# Reading a minibinder's interface with Sfp, swap by swap

Our starting design is a 64-residue, three-helix minibinder set against the 4'-phosphopantetheinyl transferase Sfp from Coprococcus. All structures and binding effects here are computed, not measured.

Target: MEKVKTFLADISDLLNEKNYQKIYKKVPAFRQEKADRLKHREDQAQSVGAWYLWMKIQERHKIPQDAGQSFNLSHSGKYVLCSAGVSGERVGCDIECMRKYHERLAEKYFCSSEYERIRNADEAERTEMFYRYWVLKESFLKATRKGLVMGLNTSEIQIPKQGDPFFLRQPEEIWEAYYLKEYQTDGARIAVCSTNPNFDENILDMTDIYKREMIVELKD

Starting design: MATEQEIKNIAYTVAAYFLKRGGKVDPSDKESVIVLYEDNVGEPSEDLKKYLSENLPEIIKELQ

Predicted starting complex, target first:
């Protein structure tokens, strides 16, 4: 059985206008138009960069063009993320650069057991724990493709001291079993959720796809 | 078709996106909100677009 693959790239170079335009011209018109509606270069770079990542993944890894349940995109700060499985598998992913801990958000949206775990963590660890729960719960919502009509508190997740996170409870209308995987990178937390329990152990870095475009500019 | 409660749950999740991003996107700017939603979820229904435009700033304030 093929594993769910997860790909990460740093798009910092796209904050430069000249570099941005090189990638912009390679994405489809619908993506260009979408990016043009954003007001900030960081957001534009994330939008264009994420689609370009998906295009290059399909090229390098021969991933079929499915109905969209077998792959998912996410972005935060300088990072873009894509997770992909095989046809018929559901996949969702989320990446969040850690910023402020939002306690009222956790209290409102997480299960009480999850919120208590964050509250009871040492102060230095609360922000990280918040973002770990956040990306885990978001990856599930994205994997189900039910849209955001499900609340984040409809699933209950446990983060053990060792091993992968797992569901204590899934919403009753979700009959398939889902599985969770965490990754991390400097300053960010990552989760992937899939109906396939087999995940690549490590994230695949694809940052070179942007750097290669910068080098090619010098050719005739 | 999404119920009123389901639309409200979605709006709170969108508000959480804004809070986590540190306010880089203006929640009163309908176009920016829609594009952010499309990047993370998919195309929003017309009912959801309307609800977000009318309520998102208030929801963000509630969660702060």
């Amino acid at each position: 059985m093929e594993k769910v693959k997860t790909f990460l790239a740093d798009i910092s170079d796209l904050l430069n206008e000249k570099n941005y335009q090189k990638i912009y011209k390679k994405v489809p018109a619908f993506r260009q138009e979408k990016a043009d509606r954003l007001k900030h270069r960081e957001d534009q770079a994330q939008s264009v960069g994420a689609w370009y990542l998906w295009m290059k993944i399909q090229e390098r890894h021969k991933i079929p063009q499915d109905a969209g349940q077998s792959f998912n995109l996410s972005h935060s700060g300088k990072y873009v993320l894509c997770s992909a499985g095989v046809s018929g598998e559901r996949v969702g992913c989320d990446i969040e650069c850690m910023r402020k801990y939002h306690e009222r958000l956790a209290e409102k949206y997480f299960c009480s057991s999850e919120y208590e775990r964050i509250r009871n963590a040492d102060e230095a660890e609360r922000t990280e724990m918040f973002y770990r729960y956040w990306v885990l719960k978001e990856s599930f919502l994205k994997a189900t493709r039910k849209g955001l009509v499900m609340g984040l508190n409809t699933s209950e997740i446990q983060i053990p001291k060792q091993g992968d996170p797992f569901f204590l409870r899934q919403p009753e209308e979700i009959w398939e079993a889902y599985y969770l995987k965490e990754y991390q990178t400097d300053g960010a937390r990552i989760a992937v959720c899939s109906t396939n329990p087999n995940f690549d152990e490590n994230i695949l870095d694809m940052t070179d796809i942007y750097k290669r475009e910068m080098i090619v500019e010098l050719k005739d | 078709m999404a119920t009123e409660q389901e639309i409200k749950n979605i709006a709170y999740t969108v508000a959480a996106y804004f809070l986590k991003r540190g306010g880089k996107v203006d929640p009163s700017d309908k176009e920016s909100v829609i594009v952010l939603y499309e990047d993370n979820v998919g195309e929003p229904s017309e009912d959801l677009k309307k609800y977000l435009s009318e309520n998102l700033p208030e929801i963000i304030k509630e969660l702060q």

The binder's first helix lies across the target's Leu105, Trp134, Leu148 and Val149. Its second helix offers acidic side chains to the target's Lys34 and Arg37, and its third reaches the target's Arg104 and Lys108. Each mutant is built from, and compared with, the best design so far.

## 1. Glu6→Gln

Q: Binder Glu6, in helix 1, rests against target Val149. Which way does predicted affinity move with glutamine there?

A: It stays about level, so we keep glutamate. Glutamine touches the same valine, suggesting that this contact needs no charge.

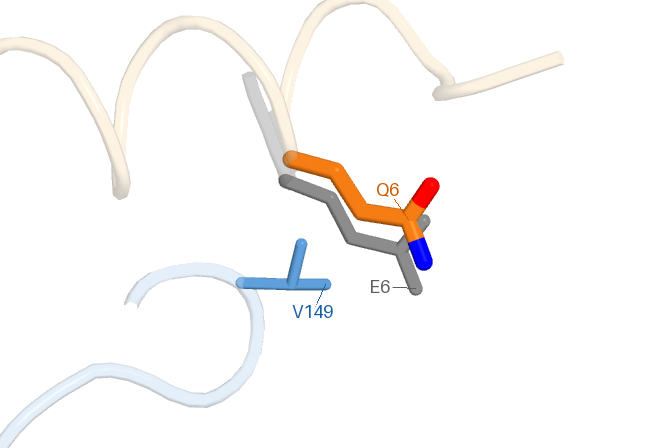
Glu6→Gln beside target Val149, with the old side chain gray, the new one orange and the target's residues blue. Only one of the repeated predictions is pictured each time, with dashes for its possible hydrogen bonds; the description keeps to bonds found in a majority of the models.

## 2. Val25→Arg

Q: Binder Val25, in the loop after helix 1, grazes target Asp43. Is Val25→Arg likely to harm binding?

A: No, it is predicted to help, and we carry it forward. Arginine lies against target His40 and forms salt bridges with target Glu42 and Asp43. A polar residue probably suits this acidic patch better than valine does.

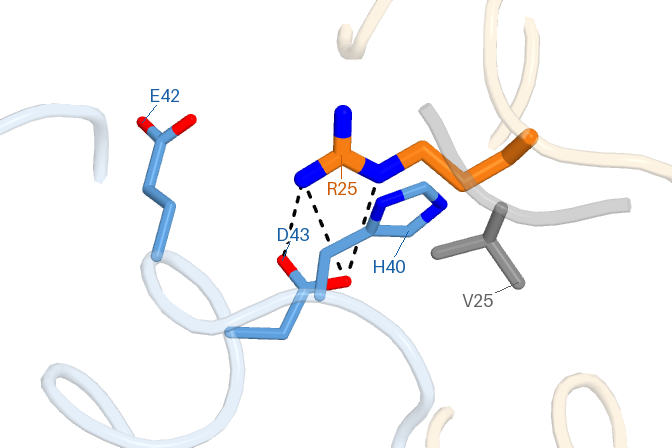
Val25→Arg with target His40, Glu42 and Asp43.

## 3. Leu19→Ile

Q: Binder Leu19, in helix 1, leans on target Leu105. Is Leu19→Ile better, worse or a tie?

A: A predicted tie, so leucine stays. Isoleucine keeps that contact and adds target His102; either hydrophobic shape seems to serve.

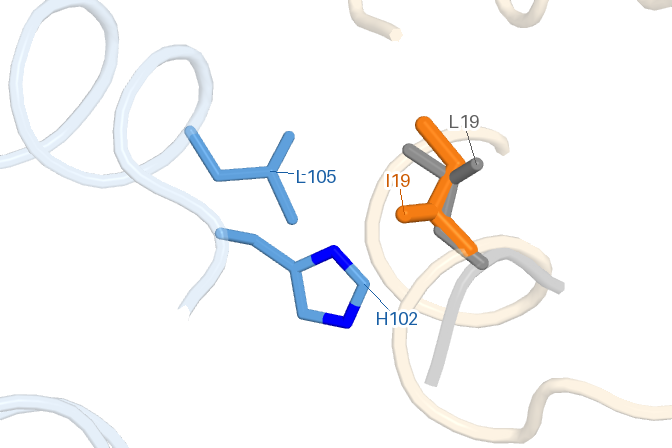
Leu19→Ile with target His102 and Leu105.

## 4. Val35→Asp

Q: Binder Val35, in helix 2, nestles among target Lys34, Arg37 and Leu38. Is Val35→Asp positive, negative or null for affinity?

A: Negative, by prediction, and valine stays. The mutant cannot be placed reliably on the target, so we have no contacts to read. Despite the nearby positive charges, this spot may need nonpolar packing against the carbon portions of those side chains.

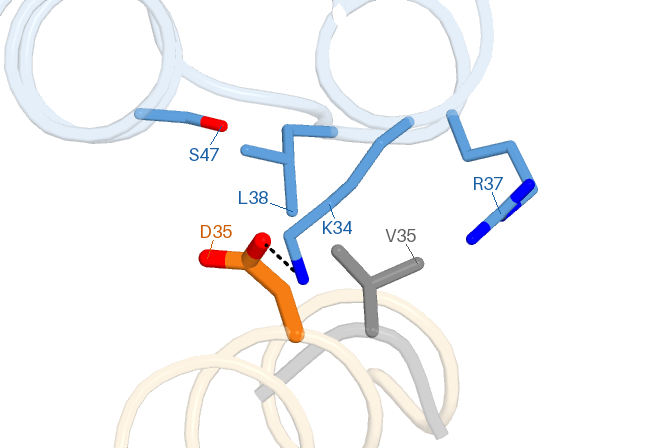
Val35→Asp with target Lys34, Arg37, Leu38 and Ser47.

## 5. Arg25→Asn

Q: Binder Arg25 touches target His40 and pairs with target Glu42 and Asp43. Your verdict on Arg25→Asn: tighter, looser or the same?

A: About the same in the model, so arginine remains. Yet asparagine makes no lasting target contact. The earlier gain may therefore owe more to replacing valine with something polar than to the salt bridges.

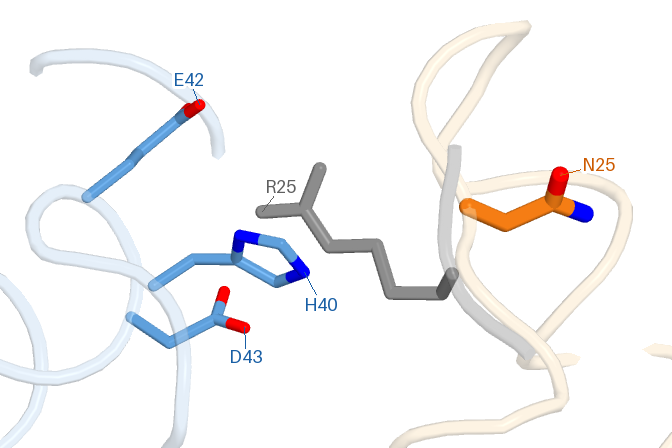
Arg25→Asn with target His40, Glu42 and Asp43.

## 6. Val35→Trp

Q: Return to binder Val35, against target Lys34, Arg37 and Leu38. Before we order Val35→Trp, does it hurt binding?

A: Yes, predicted binding suffers, and we keep valine. Tryptophan reaches target Asp43 but leaves target Arg37, which also loses its salt bridge to binder Glu31. The large ring probably disturbs a site that suits a small side chain.

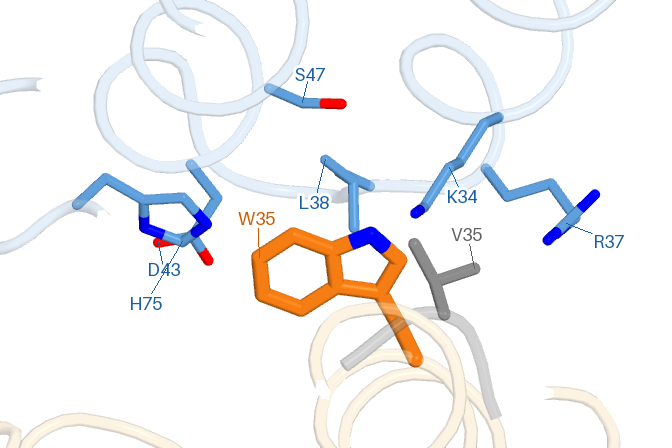
Val35→Trp with target Lys34, Arg37, Leu38 and Asp43.

## 7. Glu6→Lys, Glu38→Ile, Leu63→Phe

Q: Binder Glu6 touches target Val149, Glu38 in helix 2 pairs with target Arg37, and Leu63 in helix 3 meets target Tyr109. Where does affinity go with all three swaps?

A: Predicted affinity falls, so none is kept. Lysine still touches the valine, isoleucine only brushes the arginine, and phenylalanine lies on target Leu105 and Lys108. The lost salt bridge is a plausible cause, but we cannot separate the swaps.

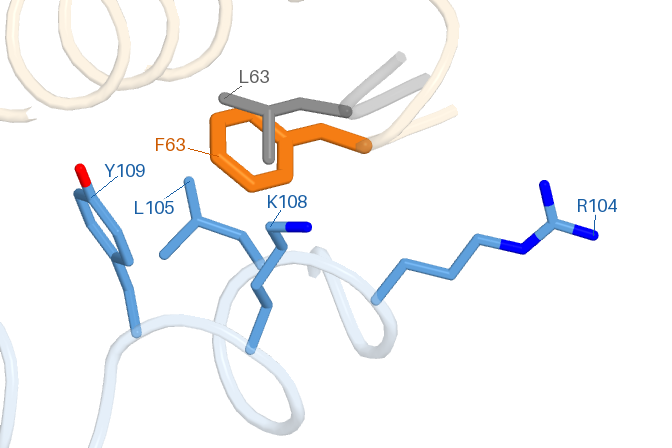
Leu63→Phe with target Arg104, Leu105, Lys108 and Tyr109.

## 8. Lys20→Val

Q: Binder Lys20, in helix 1, rests on target Trp134 and forms a salt bridge with target Glu96. Is Lys20→Val likely to be harmful?

A: No, the predicted gain is large, and this becomes the best design so far. Valine still touches the glutamate and sits against target Phe130, Tyr131 and Trp134. This aromatic pocket probably prefers a compact hydrophobic group to a charge that is costly to bury.

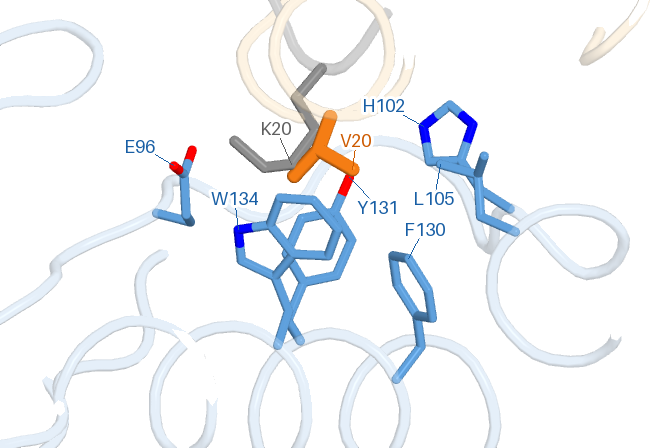
Lys20→Val with target Glu96, Phe130, Tyr131 and Trp134.

## 9. Glu62→Met

Q: Binder Glu62, in helix 3, has a backbone hydrogen bond to target Arg104 and a salt bridge with target Lys108. Is Glu62→Met better, worse or a tie?

A: A computed tie, so glutamate stays. Methionine loses both interactions and only skims the arginine, suggesting that they contribute little.

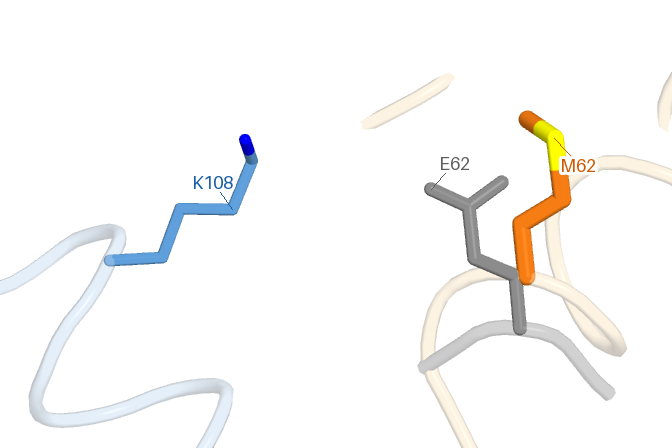
Glu62→Met with target Lys108.

## 10. Arg21→His, Arg25→Val, Val35→Ser

Q: Binder Arg21, in helix 1, grazes target His75, Glu96 and Arg99. Binder Arg25 pairs with target Asp43, and binder Val35 sits on target Lys34, Arg37 and Leu38. Are these swaps together positive, negative or null?

A: Negative for predicted affinity, and we drop them. Histidine gains hydrogen bonds to target Glu96 and the His75 backbone, but valine has no stable contact and serine makes only glancing ones. Those losses may outweigh anything histidine offers.

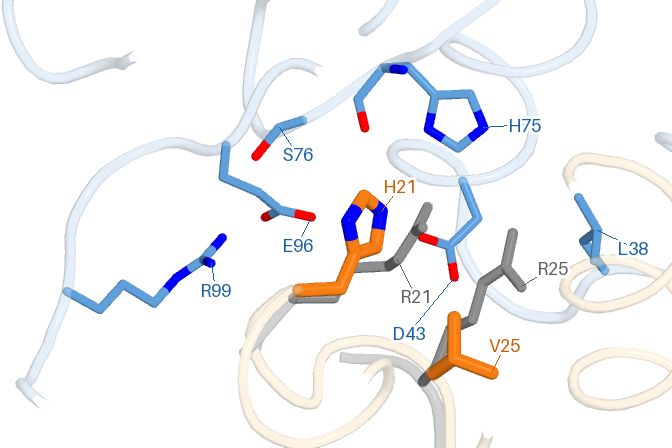
Arg21→His and Arg25→Val with target Asp43, His75, Glu96 and Arg99.

## 11. Lys24→Ser

Q: Binder Lys24, in the loop, touches target His40 and makes a backbone hydrogen bond to it. Is Lys24→Ser tighter, looser or the same?

A: Modelled binding is about the same, and lysine stays. Serine remains against the histidine but hydrogen-bonds to target Asp43 instead, apparently an even trade.

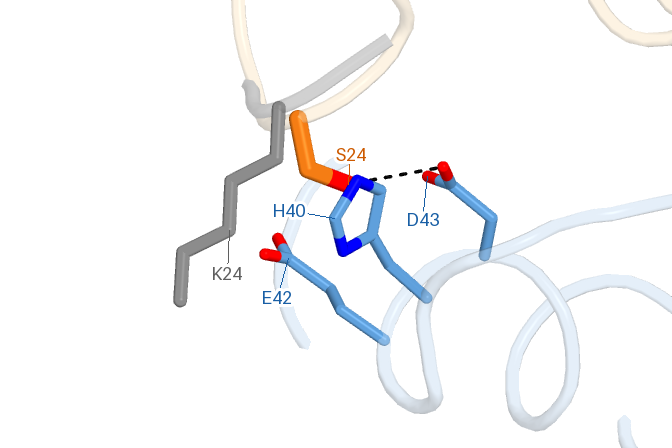
Lys24→Ser with target His40, Glu42 and Asp43.

## 12. Leu19→Trp, Arg21→Trp, Ile34→Ala

Q: Binder Leu19 contacts target His102 and Leu105, binder Arg21 skims target His75, Glu96 and Arg99, and binder Ile34, in helix 2, brushes target Arg37. Before this mutant goes on order, do its swaps hurt?

A: Yes, predicted binding suffers badly, so none is kept. Binder Trp19 lies on leucine's partners, binder Trp21 only grazes target Arg99, and alanine has no steady contact. Binder Val20 also loses target Tyr131. Two bulky rings may unseat the valine between them, though alanine could also contribute.

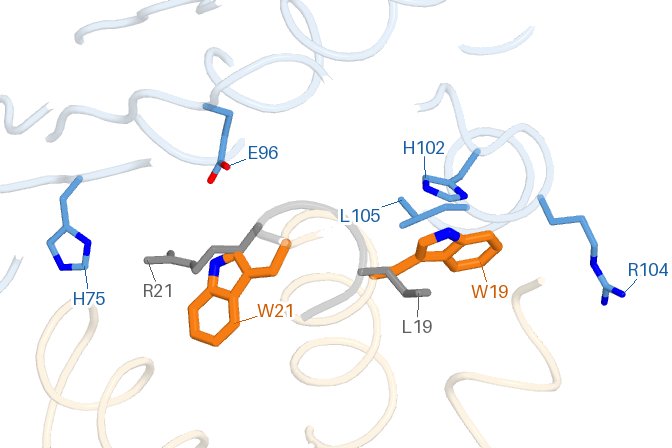
Leu19→Trp and Arg21→Trp with target His75, Glu96, His102 and Leu105.

## 13. Thr13→Asn, Arg21→His, Val41→Phe

Q: Binder Thr13, in helix 1, touches target Leu148, and binder Val41, in helix 2, touches target Gly147 and Leu148. Binder Arg21 still skims target His75, Glu96 and Arg99. Which way do these swaps move affinity?

A: Upward, by prediction, and all three are carried forward. Asparagine hydrogen-bonds to the backbone of target Leu148, histidine bonds to target Glu96 and the His75 backbone, and phenylalanine extends to target Lys142. These gains seem to outweigh losses such as binder Tyr17's hydrogen bond to target Glu138. Credit belongs to the set, especially as histidine also appears in a losing mutant.

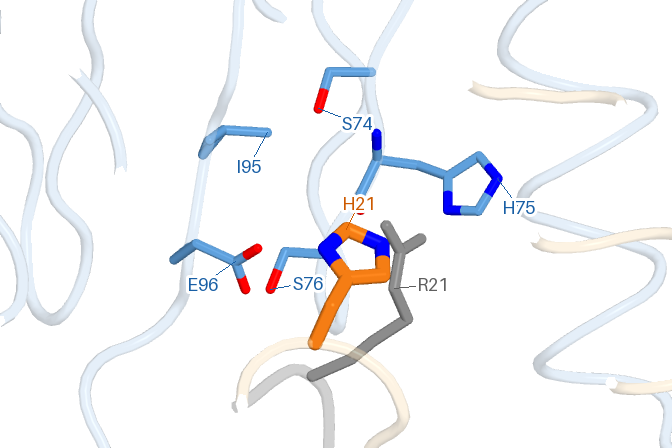
Arg21→His with target Ser74, His75, Ser76 and Glu96.

## 14. Asn40→Glu

Q: Binder Asn40, in helix 2, hydrogen-bonds to target Lys142. Is Asn40→Glu likely to do harm?

A: No, it is predicted to be neutral, and asparagine stays. Glutamate forms a salt bridge with that lysine and hydrogen bonds to target Ser74 and the His75 backbone. It also approaches target Asp94, whose like charge may cancel the benefit.

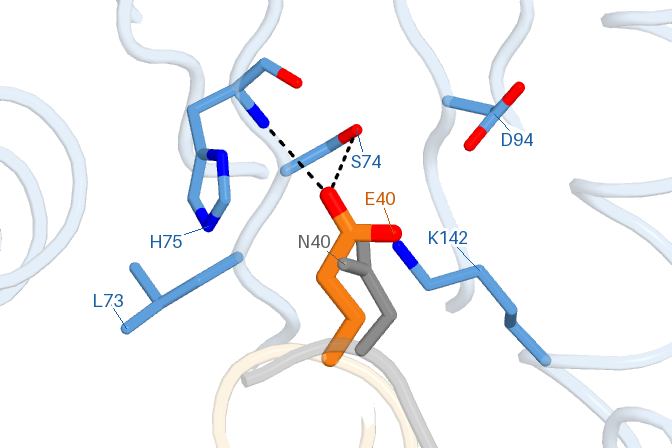
Asn40→Glu with target Ser74, His75, Asp94 and Lys142.

## 15. Tyr17→Asn

Q: Binder Tyr17, in helix 1, lies against target Trp134 and Glu138. Is Tyr17→Asn better, worse or a tie?

A: Worse in the prediction, so tyrosine stays. Asparagine reaches only the tryptophan, and neighbouring binder residues lose contacts too. The ring probably fills space that a short amide cannot.

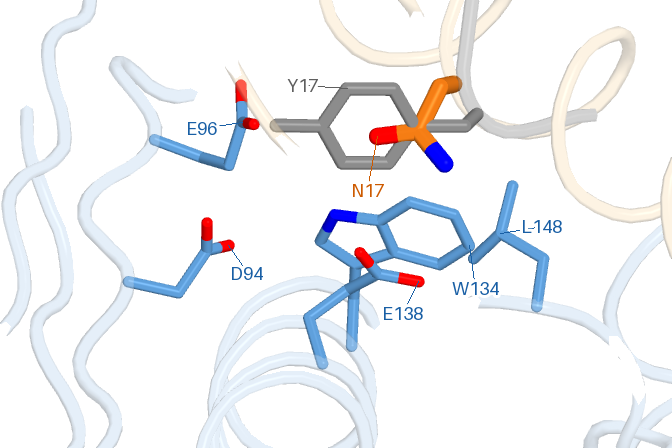
Tyr17→Asn with target Trp134, Glu138 and Leu148.

## 16. Val20→Met, Ile34→Val, Asp39→Asn

Q: Binder Val20 occupies the aromatic pocket, and binder Ile34 brushes target Arg37. Binder Asp39, in helix 2, pairs with target Arg31 and Lys34 and hydrogen-bonds to target Ser47 and His75. Are these swaps positive, negative or null?

A: Strongly negative for predicted affinity, and we discard them. Methionine keeps the pocket contacts and adds target Leu105, while binder Val34 makes no lasting contact. Asparagine loses the salt bridges and the bonds to target Ser47 and His75. Losing that network is a likely cause, although crowding by methionine cannot be excluded.

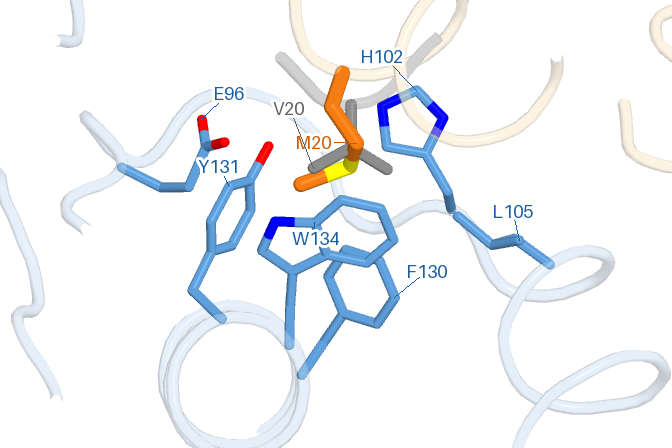
Val20→Met with target Leu105, Phe130, Tyr131 and Trp134.

## What this target wants

The best design overall comes from mutant 13 and is predicted to bind far better than the start. It carries Thr13→Asn, Lys20→Val, Arg21→His, Val25→Arg and Val41→Phe.

Final design: MATEQEIKNIAYNVAAYFLVHGGKRDPSDKESVIVLYEDNFGEPSEDLKKYLSENLPEIIKELQ

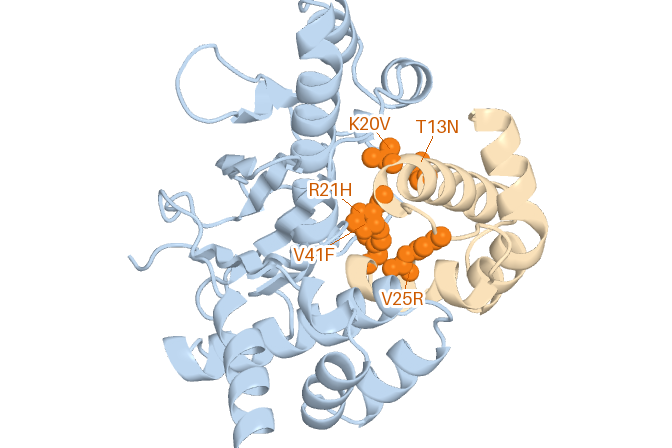
The final complex, with the target pale blue, the binder pale orange and side chains that differ from the start as orange spheres.

On the binder's first helix, the predictions favor a compact hydrophobic residue at position 20, facing target Phe130, Tyr131 and Trp134, with tyrosine nearby at 17. They also favor binder Asn13, His21 and Phe41 as a set, combining hydrogen bonds to the target's backbone with broader packing.

On the second helix, they favor a small nonpolar residue at 35 and, judging only from combined swaps, acids at 38 and 39 facing the target's Arg31, Lys34 and Arg37. Binder position 25 does best with a polar residue, which need not be charged. Binder positions 6, 19, 24, 40 and 62 tolerate the single swaps tried.

The predictions argue against lysine at 20, valine at 25, aspartate or tryptophan at 35 and asparagine at 17, and, less certainly, against bulky rings on both sides of binder Val20.